Antibody substitutions against a DUF4367 domain-containing protein

The target was a DUF4367 domain-containing protein from Bacillota.

Target sequence: MGTYVEKPSLKVDWEQYADHATNDSMVKRGINQEMVDSYVANGKALSQGNGKYAFVSRDGVAVVTSNGKLVTTWSSANFDANMLEIVDKLFGKGK

Starting antibody Fv, numbered sequentially along each chain: VH: EVQLVESGGGLVKPGGSLRLSCAASGYTEVFYAPHWVRQAPGKGLEWIGYIGHFSGRKHYNEKFKTRFTISVDKAKNSAYLQMNSLRAEDTAVYYCTRDILPLPQHIYWGQGTLVTVSS VL: DIQMTQSPSSLSASVGDRVTITCRASEDIKGFLAWYQQKPGKVPKLLIYDTIPAETGVPSRFSGTGSGTDYTLTISSLQPEDVATYFCQQYYKHHTTFGQGTKLEIK

Here is the predicted structure of the unmutated complex.
Amino acid sequence: MGTYVEKPSLKVDWEQYADHATNDSMVKRGINQEMVDSYVANGKALSQGNGKYAFVSRDGVAVVTSNGKLVTTWSSANFDANMLEIVDKLFGKGK
Amino acid sequence: EVQLVESGGGLVKPGGSLRLSCAASGYTEVFYAPHWVRQAPGKGLEWIGYIGHFSGRKHYNEKFKTRFTISVDKAKNSAYLQMNSLRAEDTAVYYCTRDILPLPQHIYWGQGTLVTVSS
Amino acid sequence: DIQMTQSPSSLSASVGDRVTITCRASEDIKGFLAWYQQKPGKVPKLLIYDTIPAETGVPSRFSGTGSGTDYTLTISSLQPEDVATYFCQQYYKHHTTFGQGTKLEIK
């Protein structure tokens, strides 16, 4: 299942899974917790298998486990050409 | 499970051409960024290029851009590497690799196919 | 292209030793760095991606750290099965490059 799925009711659990090393990577990429929450809230879900979901929005991506752990995140500033095409497919070519 | 299988390697003389194939099976809708990577005997890994999933736009290491061409056949879930004007230094194991969308790294690797360029 | 320089190019260590391998990027790669293990006669295997997270099934003795241009893979207690060549890879944006590799042997 590496396809678009109906969006699970899932949020990052910042209290339980506040990984300091993950937070450092977010800061280096210019991403804060509110941005990650926005990616999850506004994004479309792609199943990654093994209980992981990628929430893809025009502004960024968050990969989250089914129990609310943030695995990784990056903003549209770091999208490659393949990623930009995925965004166009999911949200339509309008911007 | 995800599988990548390379084929088409073999012995070829300098100046010759060879077309490598990479067939994907399993969760193929996550495999939209085929890359080619090679490894000469006893050497490190060298990225050749990739093709964008929806645009078909090709991105190459400049070293290979004039002699090597990456293509895809989406209907067959296959990627190809056309190699022309082969030289002895092109002798290597050639791997295809794929990302899982949207993770931008080489998670899946084929077994590799050996290309030997020799007189 | 962004050049990746690994050090050392080879090393020999004893079982139980703490081993560190470093990669330096020619410019800031913002943590878009992976580590691969290639055992003799095998294909490369992803260990660490995004600087820190481990791929499924990777032993806990493997860890990654780093930022900016400087990145480190650590094996906390070397095991006999860790004999391999280790590669870093940057994947910042469209083009990717690998480090030249670090060959690890057991004394």

All structures and changes in binding described here were predicted, not measured.

The first mutant changed S to R at heavy position 55 in CDR-H2 and Y to E at light framework position 49. The serine had hydrogen-bonded to target E85, and the tyrosine had rested against target V71. These substitutions left predicted affinity steady, so the starting design remained the reference, the best so far. The pose shifted, light E49 formed a salt bridge with target K52, and heavy R55 merely lay against E85. The new charge pair may have offset the lost hydrogen bonds.

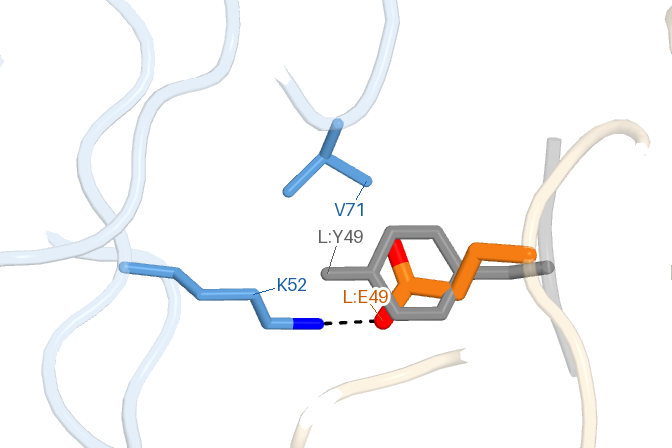
Light Y to E at position 49 near target K52 and V71, with the old side chain overlaid in gray, the new one orange and target residues blue. Here and below, any dashes link polar atoms that lie close in one sampled model; the text goes by what most predictions agree on, which may be fewer bonds.

The next mutant changed P to W at heavy position 104, a CDR-H3 site without a lasting target contact. If this substitution were made, binding would probably be untouched, and it was not kept. The tryptophan found no consistent partner either, so its bulk apparently added no useful surface.

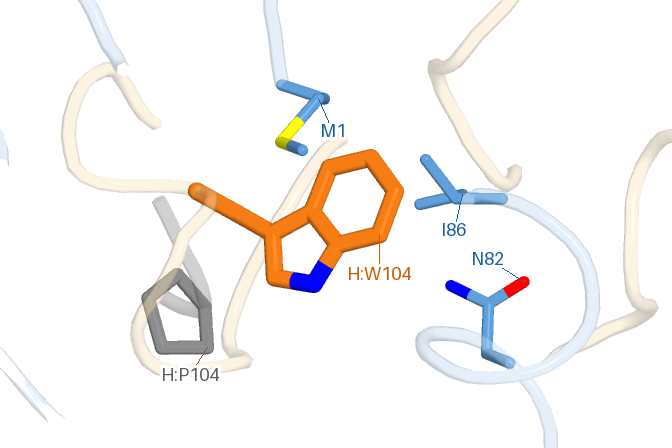
Heavy P to W at position 104, near target M1, N82 and I86.

Heavy P104 was then changed to Y, along with A to L at heavy position 33 in CDR-H1, where alanine had grazed target N82. The modelled complex seemed just as tightly bound, and the reference stood. Heavy L33 met target A81 and N82, heavy Y104 reached target W74, and heavy R57 paired with target D88. These extra contacts did not explain the flat result.

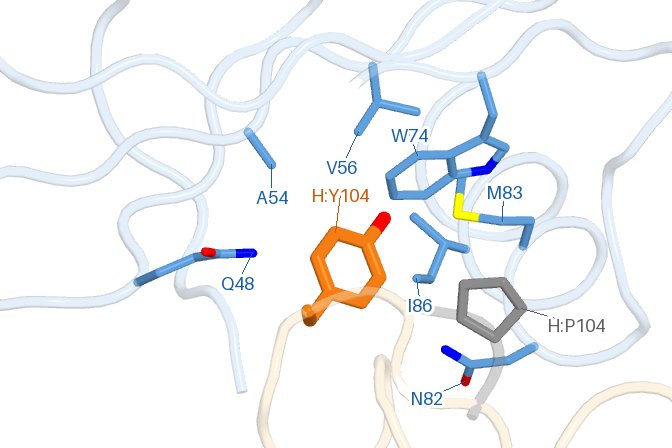
Heavy P to Y at position 104, with target W74, N82, M83 and I86.

A single substitution followed, G to N at light position 31 in CDR-L1, whose backbone had hydrogen-bonded to target R29. The binder ended up binding better in the prediction and became the reference. Asparagine preserved that bond and added hydrogen bonds to target D24 and S25. A short polar side chain probably used partners that glycine could not reach.

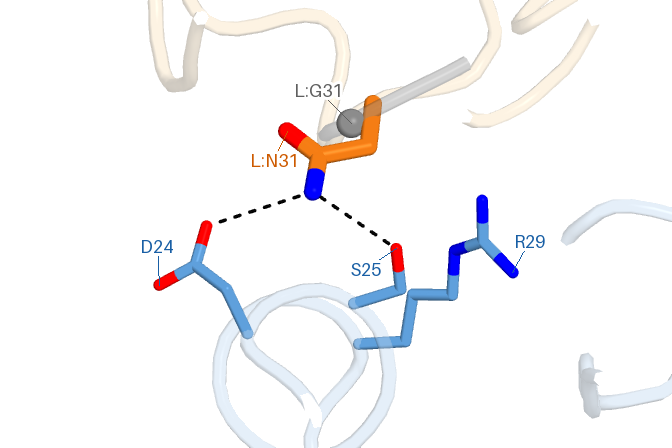
Light G to N at position 31, with target D24, S25 and R29.

The next mutant had heavy-chain changes of V to E at position 30, S to K at 55 and L to R at 101. The valine had brushed target K89, the serine had bonded to target E85, and the leucine had lightly contacted target Q48, N82 and I86. Engineered into the reference, the set tightened predicted binding and was carried forward. Heavy E30 bonded to the backbone of target Y4, while heavy K55 retained a backbone bond to E85 and paired with target D88. Heavy R101 formed a salt bridge with target D80, bonded to Q48 and lay against target M1 and M83. Complementing the acidic residues plausibly helped, but no substitution could be credited alone.

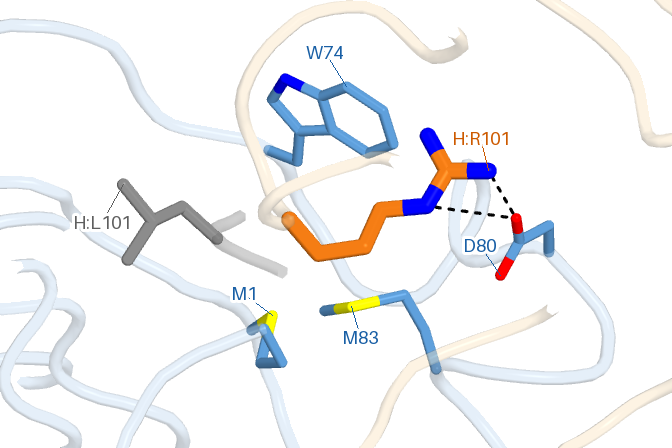
Heavy L to R at position 101, with target M1, W74, D80 and M83.

Heavy R101, the partner of target D80, was next changed to Y, together with Y to V at light position 91 in CDR-L3, which had leaned on target W74. Through these changes computed affinity held steady, and neither was kept. Heavy Y101 hydrogen-bonded to D80 and covered target N82, M83 and I86, while light V91 lost contact. Either the effects cancelled or neither original contact was essential.

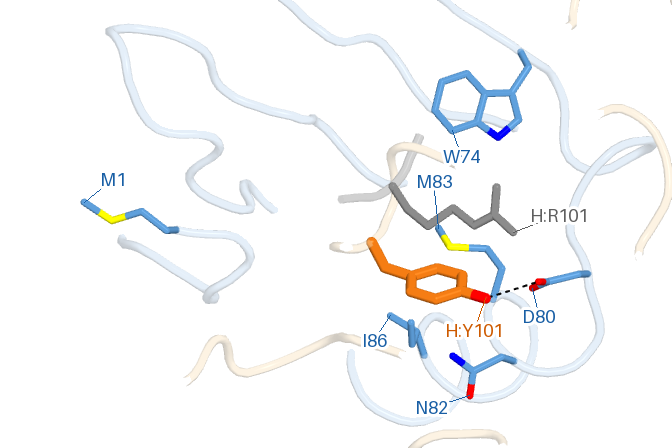
Heavy R to Y at position 101, with target D80, N82, M83 and I86.

Another mutant changed E to Q at heavy position 29 in CDR-H1, which had only skimmed target M1, G2 and T3. Binding would probably be unaffected, so the reference stayed. Glutamine settled against G2, and the charge seemed to matter little in this loosely engaged arrangement.

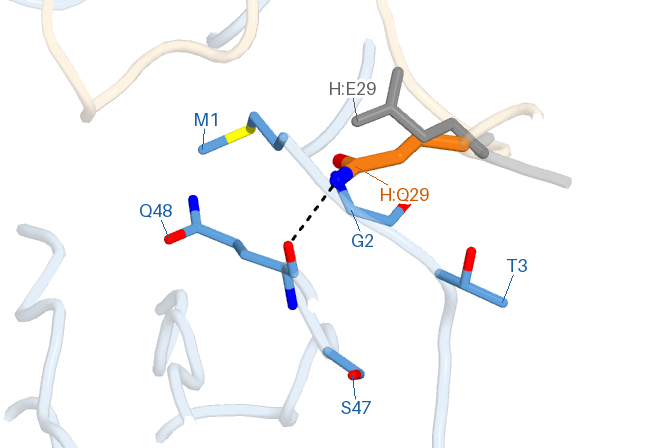
Heavy E to Q at position 29, beside target M1, G2 and T3.

The following mutant combined R to K at heavy position 101, D to R at light position 50 in CDR-L2, and Y to N at light position 91. The arginine had paired with target D80, the aspartate had engaged target S25, R29 and T72, and the tyrosine had touched target W74. The predicted complex seemed far more loosely bound, and the mutant was dropped. No reliable pose emerged. Replacing the acidic partner of R29 with another positive charge was a likely cause, though it was not tested separately.

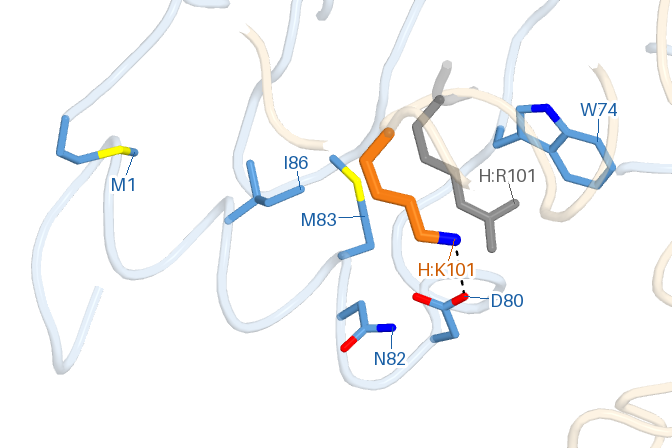
Heavy R to K at position 101, with target M1, D80 and M83.

Next came D to L at heavy position 99, Y to K at light position 49 and Y to L at light position 91. The aspartate had grazed target M1, and the tyrosines had rested on target V71 and W74, respectively. The binder ended up with much worse predicted binding and was discarded. Its placement was too uncertain to read contacts. Each tyrosine had been replaced before without a net penalty, leaving the loss of heavy D99, the particular replacements or their combination as possible causes.

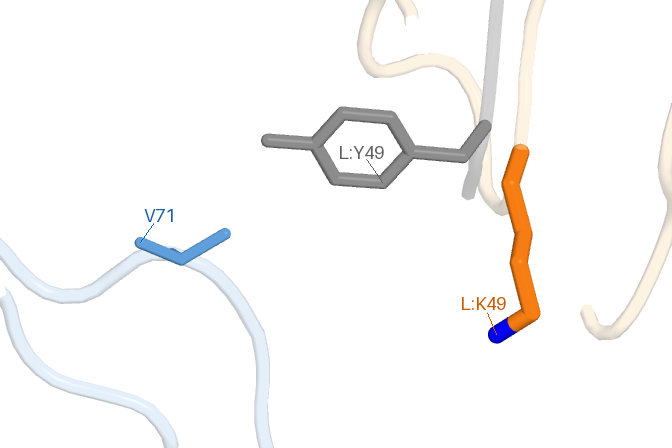
Light Y to K at position 49, beside target V71.

The next pair was E to A at heavy position 29, which had skimmed the target's N-terminus, and F to D at light position 32, whose ring had lain against target R29, W74 and N78. In the reference, these loosened predicted binding and were not retained. Heavy A29 made no lasting contact, the pose moved, and light K30 lost its backbone bond to R29. Light D32 gained a salt bridge with R29, which probably could not replace the broad packing of an aromatic ring.

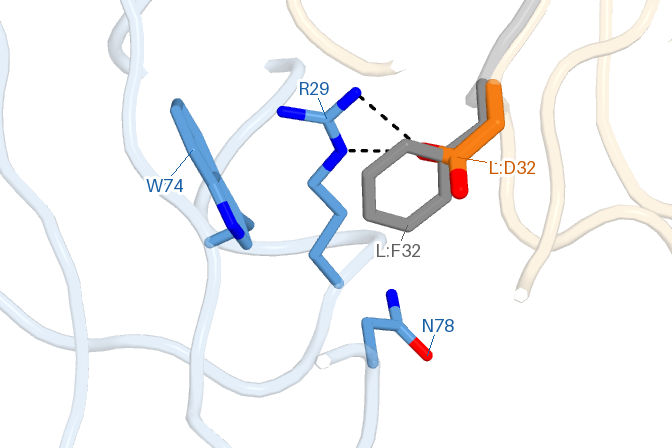
Light F to D at position 32, with target R29, W74 and N78.

A further mutant changed P to A at heavy position 102 and N to D at light position 31. The proline had nestled against target V61, V63 and W74, with a backbone bond to W74, and the asparagine had bonded to target D24 and R29. With these modifications predicted affinity fell sharply, and the reference stood. The model gave no dependable pose. Alanine may have underfilled the hydrophobic patch and relaxed CDR-H3, although this mutant could not separate the substitutions.

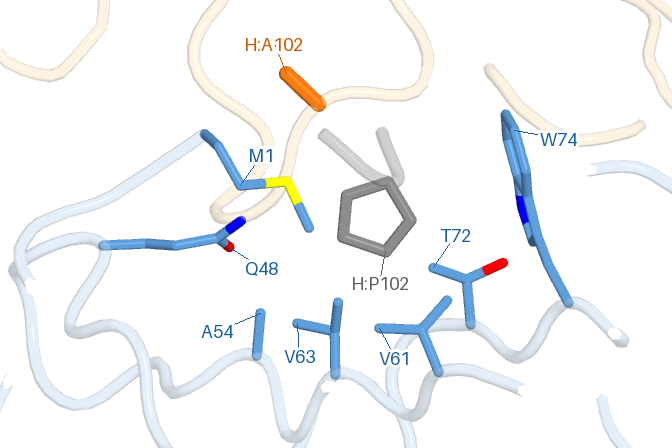
Heavy P to A at position 102, overlaid on the reference pose with target V61, V63 and W74.

Heavy P102 was then changed to Q at that same patch, with I to L at heavy position 100, which had contacted target M1 and Q48. Binding would probably be severely compromised, and the pair was rejected. Again the binder could not be placed with confidence. Both replacements of the proline had accompanied large losses, suggesting that its rigid, nonpolar ring suited the site.

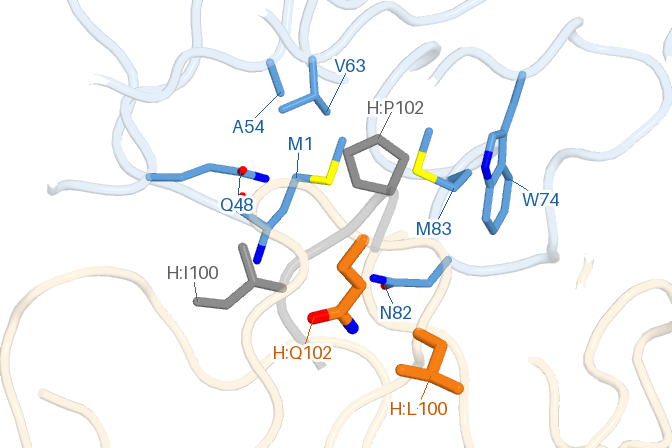
Heavy P to Q at position 102 and I to L at 100, overlaid on the reference pose with target M1, Q48, V63 and W74.

The next mutant changed R back to L at heavy position 101 and N to D at light position 31. The arginine had paired with target D80, and the asparagine had bonded to target D24 and R29. The modelled complex seemed more tightly bound and became the reference. Light D31 kept the backbone bond to R29 and formed a salt bridge with target K28. Heavy L101 hardly reached D80, but heavy E29 and F31 gained hydrogen bonds to the backbone of the target's N-terminus. Either gain could have contributed. The tolerance of light D31 here also pointed to heavy A102 as the earlier liability.

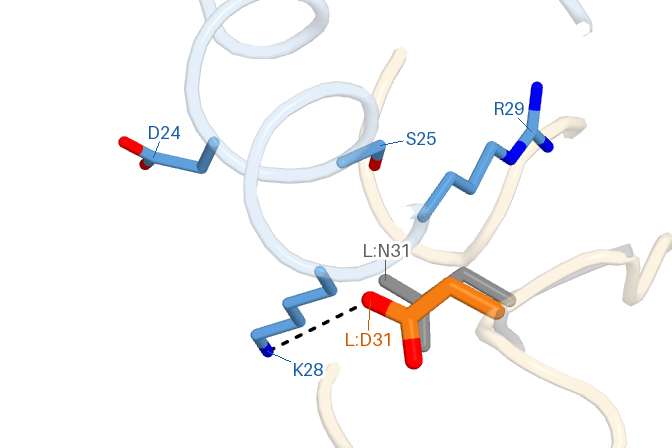
Light N to D at position 31, with target D24, S25, K28 and R29.

Then came F to I at heavy position 54 in CDR-H2 and P to E at light position 53 in CDR-L2. The phenylalanine had touched target K89 and bonded through its backbone to target E85, while the proline had rested on target A21 and T22. The binder ended up with about the same predicted binding, and the reference was unchanged. Heavy I54 lay against E85 and target I86, and light E53 hydrogen-bonded to T22, apparently an even exchange.

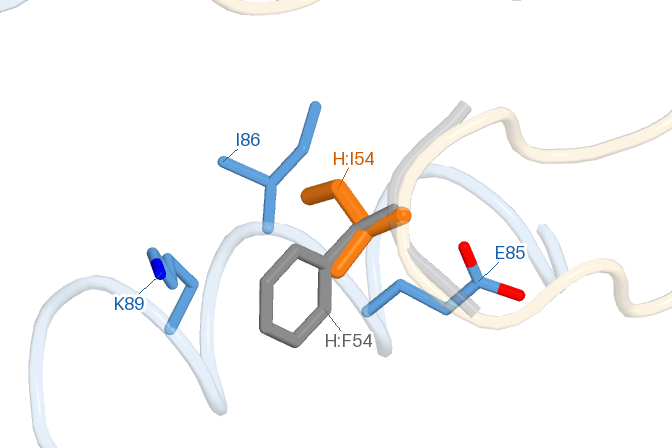
Heavy F to I at position 54, with target E85, I86 and K89.

F to I at heavy position 54, beside target E85 and K89, was next combined with L to R at heavy position 101, which had grazed target D80. Together they greatly loosened predicted binding and were dropped. Heavy I54 packed as in the previous mutant, but heavy R101 only brushed D80 and target W74. Heavy Y27 and E29 lost their bonds to the target's N-terminus. Since isoleucine had just been tolerated, arginine was the likelier cause in this background.

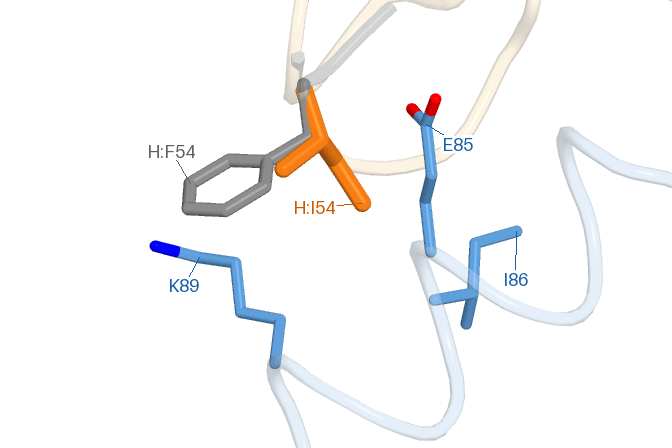
Heavy F to I at position 54, shown against target E85, I86 and K89.

Another mutant changed F to Y at heavy position 31, D to N at light position 31 and P to E at light position 53. The phenylalanine had contacted target L46, I86, K89 and L90 and bonded backbone to backbone with target M1 and G2. The aspartate had paired with target K28, and the proline had touched target A21 and T22. Through these changes computed affinity fell, and none was kept. Light N31 returned to target D24 and S25, and light E53 paired with target K69. Heavy Y31 kept much of the hydrophobic packing, but its bond to G2 disappeared, as did the N-terminal bonds of heavy Y27 and E29. Those losses and the missing K28 salt bridge probably outweighed the gains.

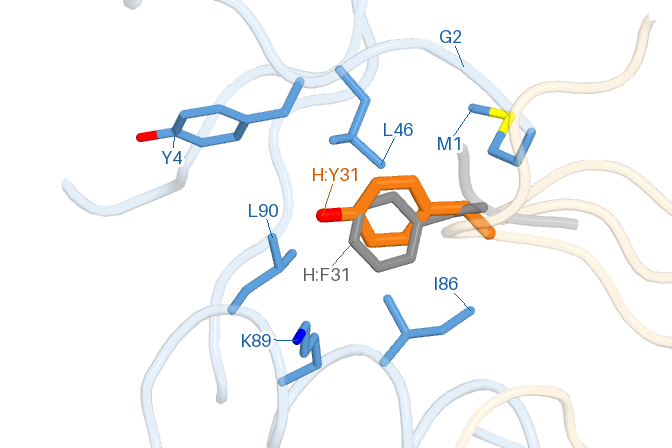
Heavy F to Y at position 31, with target M1, G2, L46, I86 and L90.

F to Y at heavy position 31, against target L46, I86 and L90, was also paired with L to R at heavy position 101, near target D80. Binding would probably be badly compromised, so the reference stayed. Heavy Y31 held its backbone bonds and heavy R101 regained the D80 salt bridge, yet heavy E29 and E30 lost bonds to the N-terminal backbone. The salt bridge apparently could not compensate.

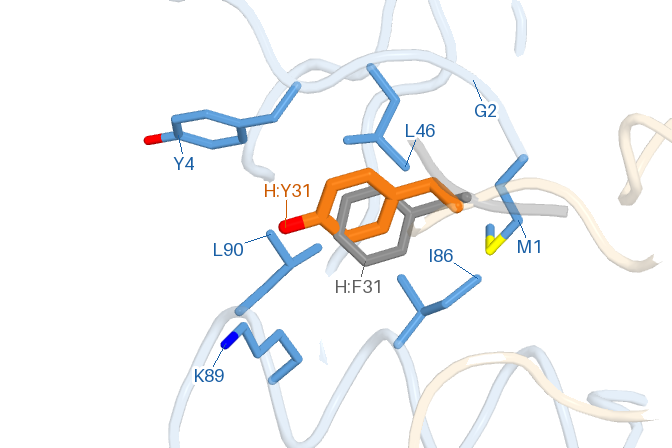
Heavy F to Y at position 31, with target G2, Y4, L46, I86 and L90.

L to R at heavy position 101, near target D80, was then combined with P to E at light position 53, which had rested on target A21 and T22. The predicted complex seemed far more loosely bound, and the mutant was set aside. Heavy R101 found no stable partner, light E53 just reached T22 and target V71, and heavy Y27 and E29 again lost their N-terminal bonds. Arginine had belonged to an earlier improvement, but every return to it accompanied a large loss. It may have hindered the arrangement that CDR-H1 had since adopted.

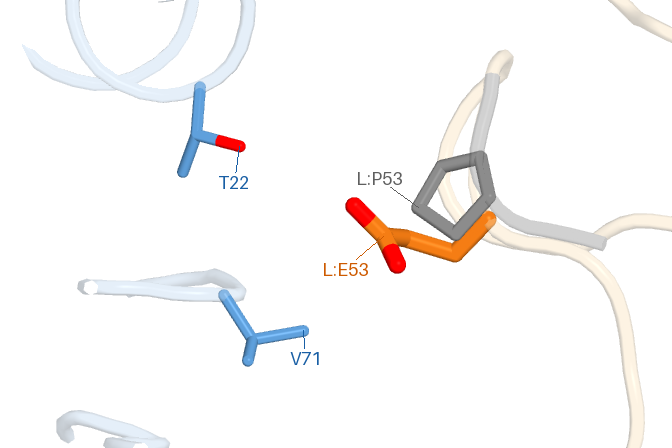
Light P to E at position 53, with target T22 and V71.

The best design overall was the reference established by restoring heavy L101 and introducing light D31. It was predicted to bind far better than the start, with a confidently modelled interface. Its net substitutions were V to E at heavy position 30, S to K at heavy position 55 and G to D at light position 31.

Final sequence: VH: EVQLVESGGGLVKPGGSLRLSCAASGYTEEFYAPHWVRQAPGKGLEWIGYIGHFKGRKHYNEKFKTRFTISVDKAKNSAYLQMNSLRAEDTAVYYCTRDILPLPQHIYWGQGTLVTVSS VL: DIQMTQSPSSLSASVGDRVTITCRASEDIKDFLAWYQQKPGKVPKLLIYDTIPAETGVPSRFSGTGSGTDYTLTISSLQPEDVATYFCQQYYKHHTTFGQGTKLEIK

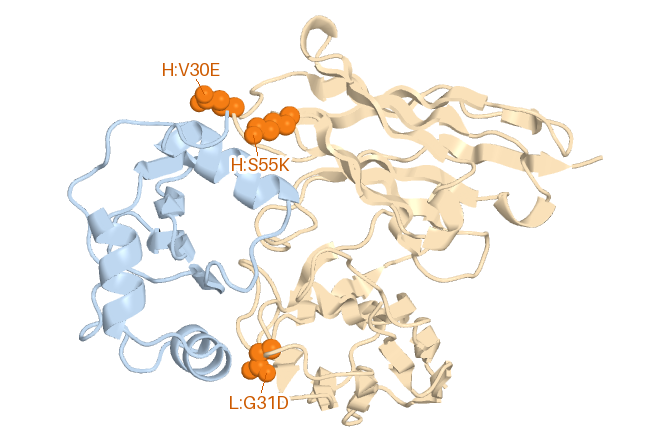
The final complex, with the target pale blue, the binder pale orange and side chains that differ from the start as orange spheres.

The predictions favored a nonpolar center flanked by matched charges. Around target W74, they favored proline at heavy 102, with heavy L103 and an aromatic ring at light 32 completing the packing. The target helix bearing K28 and R29 suited acidic residues at light 31 and 50. On the helix bearing target E85 and D88, lysine at heavy 55 supplied a backbone bond and an opposite charge. The target's N-terminal loop was held by hydrogen bonds from heavy Y27, E29, E30 and F31, with that phenylalanine also covering target L46, I86 and L90.

The predictions argued against replacing heavy P102, putting a positive charge at light 50, trading light F32 for an acid, or restoring arginine at heavy 101 in the final background, although each warning came from combined substitutions. Extra bulk at heavy 104 brought no predicted benefit, and new salt bridges did not pay when existing packing or backbone bonds were lost with them.